The target is a DUF3558 domain-containing protein from Dactylosporangium, possibly just one domain of it. The binder is a helical miniprotein of 71 residues.

Target sequence: MTLRTAVLSASVLLALAGCGDDPSGQAQQAETKRNGGLYDAVDVCGLATDDQLKAALGEAPGTKERRDTDSLKACAVDGASGDFYLFMVLVRPSMGAAQQVAYDKNAAKDAKSIDATTFSSVSDGEAHVETANGELVVRVSLVYYQDGGSITDGPAVVGRLHTLLGAITRKT

Starting binder: MITLSEDEIESFPFYSEEFRFQVYRLIRKYEEAKSPRAKRRELRQIIVLLKRYPGAPEELYQKAKELLREL

In silico complex, binder last:
């Protein structure tokens, strides 16, 4: 795992955010509530309702497929049209979630910050939003599979994916 | 016919686990599709996905194109 610090100006938020409001509970919960136990047992396909999936996809959801590996846990959700599918992904990174997101943002094409821990990226066939949530990285992507195809209305799609991302982070 | 197992897909020098997952899903959808129209749709999607990754397995790309021509 690389230790090249890709974290820019927002990295100090980890240290100070937990101290202000409810120091004993918030600080511990922020570091432990997204712990290894959650990642080890989570079913990512269970983290969103069908209504939330429909909102993100822009059409009715179809088949869902869970995929768990050593490095990530994911759910792929088909759109009813067969032209799109949605990925929901959880990662427990060794470098820490905020640093992993900063690294991912620097590697992403045309990445834009949404807030201190969240970025979006839109390419020809994929829209992606990603955030740090405690010890976990949460990613949501919408993928379009037609040749020469593109994500139409990137900002609107990013908004839909960001809403789903929020729903997932509230459950992790 | 694309009849790769999950282990065989994971052995390819792919760049990411998400990409491997995408490829595996589309291959399975192609294999399970019942009509020539459905099979052609999945093959076209496989071809598009593989074109997005410069390091994608050339042999899989060529096989997908060959199968599409046969349908």
């Amino acid at each position: 795992m690389t230790l090249r610090t890709a974290v820019l100006s927002a990295s100090v938020l980890l240290a100070l955010a937990g101290c202000g409001d409810d120091p004993s509970g918030q600080a511990q919960q922020a570091e432990t509530k997204r712990n290894g136990g959650l990642y080890d047992a989570v079913d990512v396909c269970g983290l969103a309702t069908d209504d939330q999936l429909k909102a993100a996809l822009g059409e009715a959801p179809g088949t869902k497929e869970r995929r768990d590996t050593d490095s990530l846990k994911a759910c792929a959700v088909d759109g009813a049209s067969g032209d799109f599918y949605l990925f929901m992904v959880l990662v427990r990174p060794s470098m820490g979630a905020a640093q992993q997101v900063a690294y991912d943002k620097n590697a992403a094409k045309d990445a834009k910050s949404i807030d201190a821990t969240t970025f979006s990226s839109v390419s020809d066939g994929e829209a992606h939003v990603e955030t740090a949530n405690g010890e976990l990285v949460v990613r949501v992507s919408l993928v379009y599979y037609q040749d020469g195809g593109s994500i139409t209305d990137g900002p609107a799609v990013v908004g839909r994916l960001h809403t789903l991302l929020g729903a997932i982070t509230r459950k992790t | 016919m694309i009849t790769l197992s999950e282990d065989e897909i994971e052995s390819f020098p792919f760049y990411s686990e998400e990409f491997r997952f995408q490829v595996y899903r589309l291959i399975r959808k192609y294999e399970e599709a019942k009509s020539p129209r459905a099979k052609r749709r999945e093959l076209r999607q496989i071809i598009v996905l593989l074109k997005r990754y410069p390091g994608a397995p050339e042999e899989l790309y060529q096989k997908a194109k060959e199968l599409l021509r046969e349908l």

The site is a face of beta strands and their neighbouring loops. Target residues L72, A76, Y85, F87 and V89 form a largely hydrophobic patch, bordered by the charged E65, R67, D78 and R139, with Y145 and D147 in an adjoining loop. The binder meets it mainly through helices 2 and 3.

Nothing here was tested in a laboratory: the structures and all effects on binding are model predictions. Mutations are always in the binder, and each variant is compared with the template, the best design up to that point.

## Variant 1: R52Y

Binder R52, on helix 3, rests against target G125 and hydrogen-bonds to the Y144 backbone. What happens with tyrosine here?

Result: Predicted affinity decreases sharply, and the model cannot place the binder reliably. Tyrosine probably lacks the flexible reach that lets arginine donate hydrogen bonds to the backbone. The starting design remains the template.

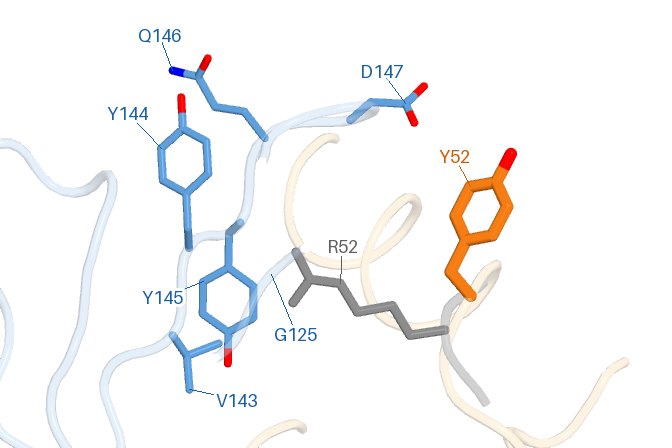
R52Y overlaid on the earlier pose near target G125 and Y144, with the old side chain gray, the new one orange and target residues blue. Only one of the repeated predictions is pictured each time, with dashes for its possible hydrogen bonds; the discussion ignores those that don't recur across predictions.

## Variant 2: Q22E

Binder Q22, on helix 2, lies against target Y85 and F87 and hydrogen-bonds to Y85. How does an acid of the same shape fare?

Result: The variant is far superior by the score and becomes the template. E22 keeps the same partners, and its carboxylate may accept a stronger hydrogen bond from Y85. The binder also shifts: its R41 gains a salt bridge to target D83 and contact with Y145 and D147, while its Q45 loses a bond to G82, and its V48 and K51 leave D147.

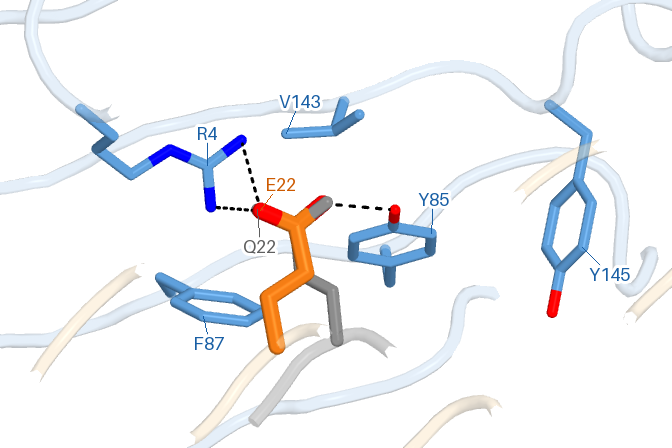
Q22E beside target Y85 and F87.

## Variant 3: E22W

Binder E22 touches target Y85 and F87 and hydrogen-bonds to Y85. What does a large aromatic residue do beside these rings?

Result: Tryptophan is expected to hurt badly, and no dependable binding arrangement emerges. It likely crowds the site and cannot replace the carboxylate as an acceptor. E22 stays.

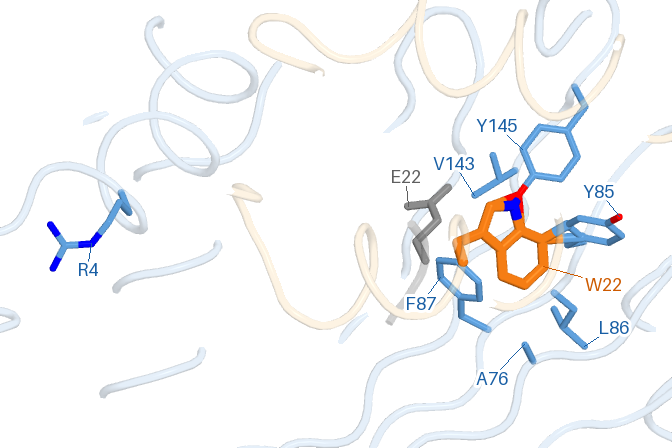
E22W with target Y85, F87 and Y145.

## Variant 4: E10I + K29L + Q45L

In the template, binder E10 (helix 1) and K29 (helix 2) form salt bridges with target R67 and D78, respectively. Binder Q45 (helix 3) touches Y145 and hydrogen-bonds to Y85 and the Y144 and Q146 backbones. What if all three become hydrophobic?

Result: Predicted affinity decreases greatly, with the binder's placement left uncertain. Removing so much polar pairing is a plausible cause, but no single mutation can be blamed. None is kept.

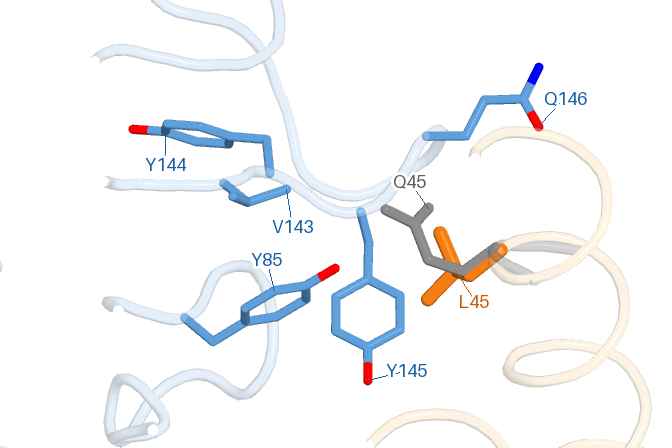
Q45L overlaid on the earlier pose near target Y85 and Y144 to Q146.

## Variant 5: F21L

Binder F21, on helix 2, nestles against target E65, R67, A74 and A76. How does leucine compare?

Result: It is far inferior by the score, and the model settles on no clear complex. Leucine is hydrophobic too, but probably cannot cover the strands as a flat ring does. F21 stays.

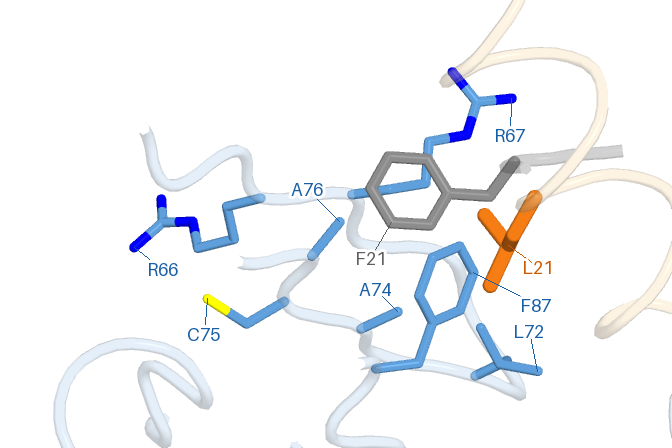
F21L overlaid on the earlier pose among target R67, A74, A76 and F87.

## Variant 6: E22M + R25Y + R52F

Binder E22 hydrogen-bonds to target Y85. Binder R25, on helix 2, touches A76 and forms salt bridges with E65 and D78, while R52 has no lasting partner in this template. What follows from replacing all three charges?

Result: The combination is expected to hurt severely and is dropped. The binder docks differently: M22 grazes target D68 and T69, Y25 finds no regular partner, and F52 lies against F87, S141 and V143. The lost polar contacts may have set the original orientation.

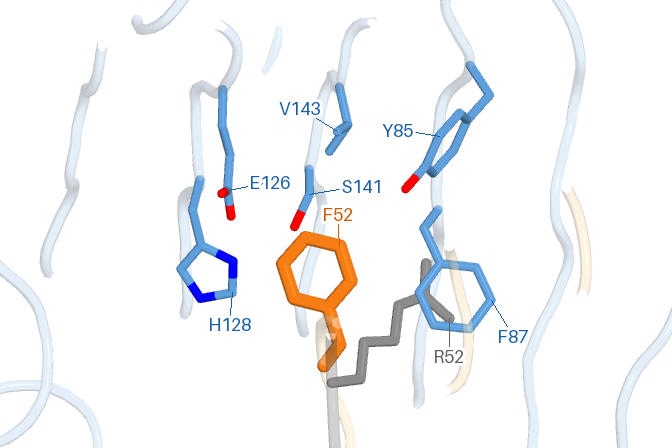
R52F near target F87, S141 and V143, with the old binder overlaid on the new pose.

## Variant 7: F21Y

Binder F21 sits against target E65, R67, A74 and A76. What is the effect of adding a hydroxyl to its ring?

Result: Predicted affinity decreases steeply, and the docking becomes unreliable. The hydroxyl may lack room or a hydrogen-bond partner. Together with F21L, this suggests a close fit to phenylalanine, which stays.

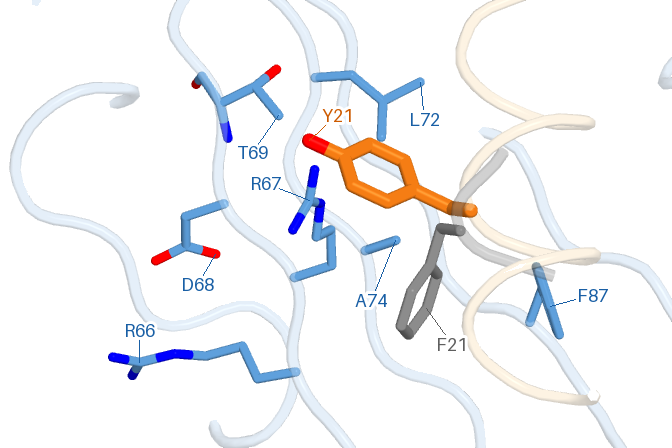
F21Y overlaid on the earlier pose near target R67, L72 and A74.

## Variant 8: F21R + E22A + L49F

Binder F21 covers the target strands around A74 and A76, E22 bonds to Y85, and L49, on helix 3, only brushes Y85. How do these three mutations fare together?

Result: The variant is far inferior by the score, with no trustworthy placement, and is set aside. Losing both the ring and the carboxylate could explain this, so little can be concluded about L49F.

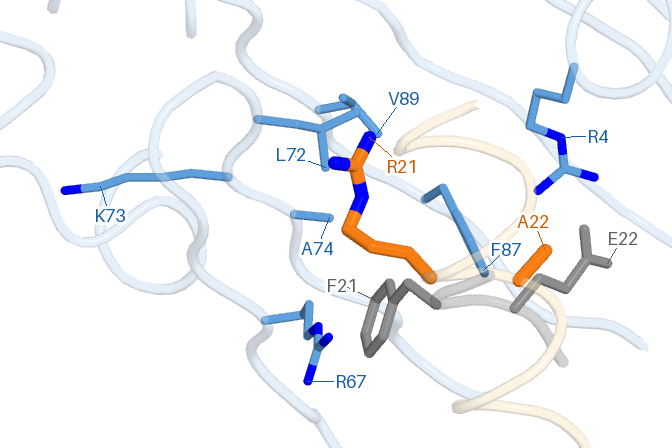
F21R and E22A overlaid on the earlier pose near target R67, A74 and F87.

## Variant 9: Q45Y

Binder Q45 touches target Y145 and hydrogen-bonds to Y85 and the Y144 and Q146 backbones. What does tyrosine do here?

Result: It is expected to hurt greatly, and the model finds no convincing complex. Tyrosine may be too bulky for the space beside the loop. The template is unchanged.

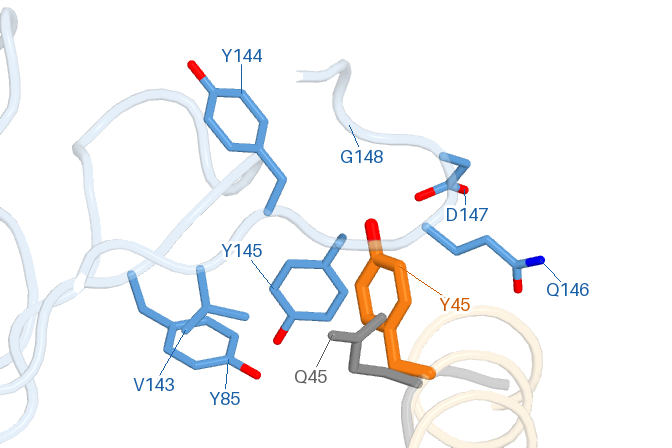
Q45Y overlaid on the earlier pose near target Y85 and Y144 to D147.

## Variant 10: Q45K

Binder Q45 offers a neutral amide to target Y85 and the backbone around Y145. How does a flexible, positive side chain compare?

Result: Predicted affinity decreases by a wide margin, so Q45 stays. K45 retains only the Y145 contact, and the binder shifts. Its V48 gains contact with target Y145 and D147, but its E22 trades the Y85 hydrogen bond for one to Y145, E10 loses R67 and F21 leaves A74. The cost may lie in this wider rearrangement.

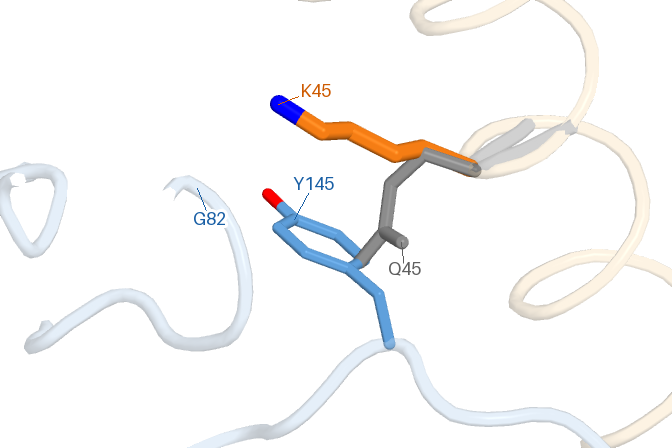
Q45K near target G82 and Y145, with the old binder overlaid on the new pose.

## Variant 11: E17T

Binder E17, on helix 2, hydrogen-bonds to target T69 and S71 and touches L72. What happens with a shorter polar residue?

Result: E17T is far inferior by the score, and its position on the target is unresolved. Threonine may fall short of these partners, and its branched side chain tends to suit helices poorly. E17 stays.

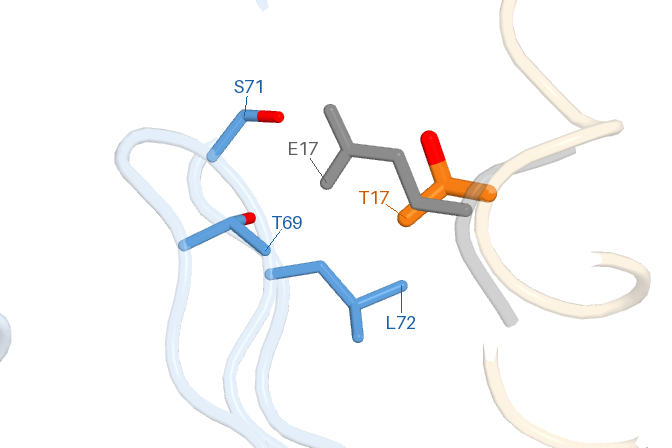
E17T overlaid on the earlier pose near target T69, S71 and L72.

## Variant 12: R41H

Binder R41, on helix 3, forms salt bridges with target D83 and D147, bonds to the G82 backbone and leans on Y145. How does histidine fare?

Result: The mutation is expected to hurt considerably, and no reliable docking is found. Shorter and mostly uncharged, histidine probably cannot span these acidic loops. R41 stays.

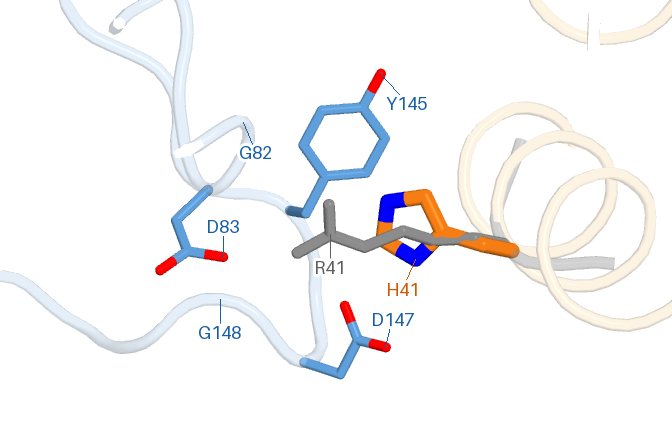
R41H overlaid on the earlier pose near target G82, D83, Y145 and D147.

## Variant 13: Y15P + F19N + Q45H

Binder Y15, in a loop, and F19, on helix 2, make no lasting contact with the target. Binder Q45 touches Y145 and bonds to Y85 and the nearby backbone. What do these mutations do together?

Result: Predicted affinity increases greatly, and this variant becomes the template. P15 and N19 also lack target partners, while H45 lies against Y145 without glutamine's hydrogen bonds. As the binder shifts, its E18 and F21 gain contact with target L72 and its V48 with Y145, while its E17 loses the bonds to T69 and S71 and F21 leaves A74.

Proline may stiffen the loop, and histidine's compact ring may suit Y145, but credit cannot be assigned to any one mutation. The hydrogen bonds of Q45 and E17 appear dispensable in this setting.

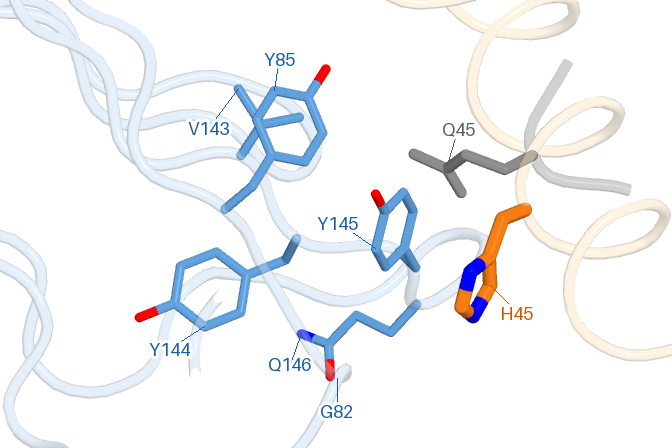
Q45H beside target Y85 and Y145.

## Variant 14: R25I

Binder R25 now touches target A76, forms a salt bridge with D78 and hydrogen-bonds to Y145. What does isoleucine do at this edge of the hydrophobic patch?

Result: It is far inferior by the score, so R25 stays. I25 contacts target E65, A76, Y85 and F87, but cannot pair with D78. The binder shifts, drawing its E18 away from L72 and F87 and bringing its E22 near the like-charged target E126. The added hydrophobic contact apparently cannot offset these costs.

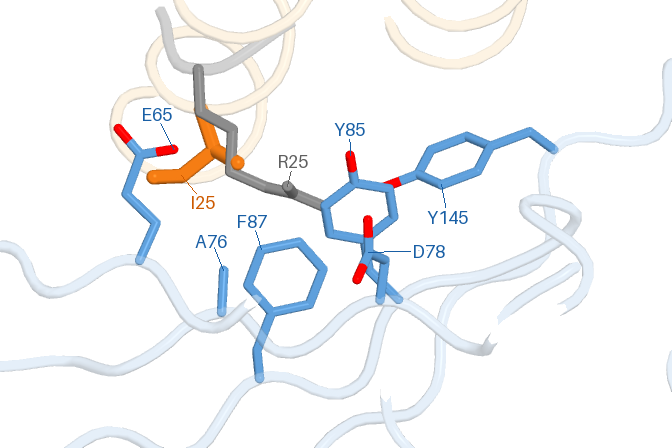
R25I among target E65, A76, D78, Y85 and F87.

## Variant 15: Y24A + R41Q + R52Y

Binder Y24, on helix 2, skims target E65, and R41 has no persistent partner in this template. Binder R52 touches G125 and bonds to the Y144 and Q146 backbones. What follows from mutating all three?

Result: Predicted affinity decreases heavily, and the binder has no well-defined placement. R52Y was costly alone in an earlier template and could be enough to explain this, though the others may contribute. None is kept.

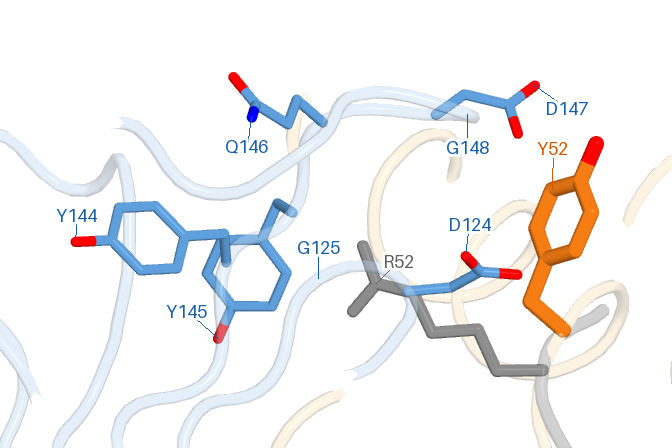
R52Y overlaid on the earlier pose near target G125, Y144 and Q146.

## Variant 16: E6A

Binder E6, on helix 1, makes no sustained contact with the target. What is the effect of alanine here?

Result: E6A is expected to help and joins the template. A6 has no target partner either, so the contacts do not explain the gain. Alanine's preference for helices or the removal of a negative charge might contribute.

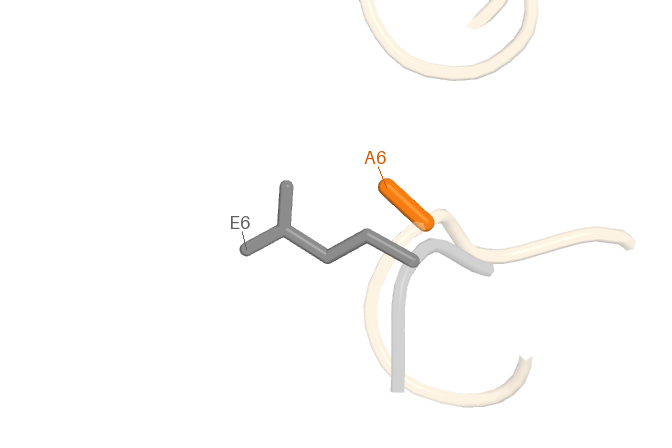
E6A, with no target residue close enough to be drawn.

## Variant 17: E18M

Binder E18, on helix 2, lies against target L72, F87 and V89 and forms a salt bridge with R139. How does methionine compare?

Result: The variant is inferior by the score, and E18 stays. M18 touches the same residues but cannot form the salt bridge. Binder R25 gains contact with target Y85, while binder F21 loses L72. Glutamate probably suits this spot because its stem meets the hydrophobic patch while its tip pairs with R139.

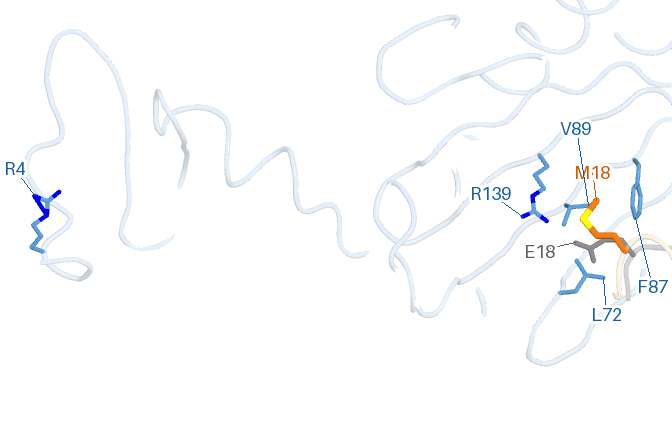
E18M among target L72, F87, V89 and R139.

## The design and its target

The best design is variant 16, carrying E6A + Y15P + F19N + Q22E + Q45H. It is far superior to the start by the score, and its interface is modelled with confidence.

Final binder: MITLSADEIESFPFPSEENRFEVYRLIRKYEEAKSPRAKRRELRHIIVLLKRYPGAPEELYQKAKELLREL

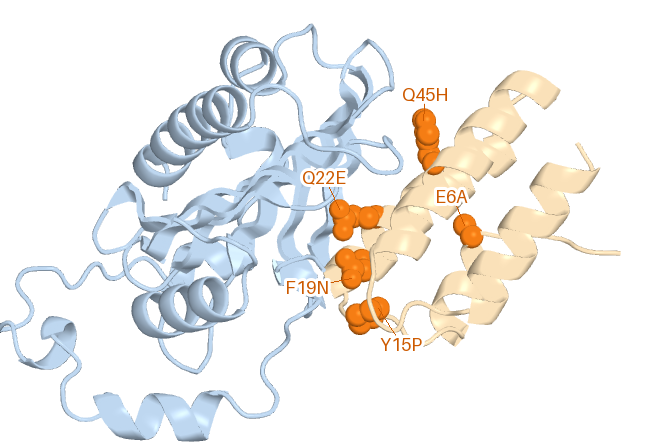
The whole final complex, with the target pale blue, the binder pale orange and side chains that differ from the start as orange spheres.

On binder helix 2, the predictions favor phenylalanine at 21, against target E65, R67, L72 and F87, with charged residues around it. They favor glutamate at 18 for R139, glutamate at 22 for Y85, and arginine at 25 for E65 and D78. Binder E10, R28 and K29 add salt bridges to R67, E65 and D78, respectively, though none was tested alone.

On binder helix 3, the predictions favor arginines at 41 and 52, which reach the target backbone at S81 and G82 and at G125, Y144 and Q146, respectively. Target Y145 is surrounded by binder H45, V48 and L49, with L26 from helix 2, while binder K51 pairs with D147. Histidine at 45 is supported only together with P15 and N19.

The predictions argue against leucine or tyrosine at 21, tryptophan at 22, tyrosine or lysine at 45, tyrosine at 52, and shortening E17 to threonine or R41 to histidine. Above all, they favor keeping the charges that ring the hydrophobic patch: every variant that traded an interface charge for a hydrophobic side chain is expected to bind less well.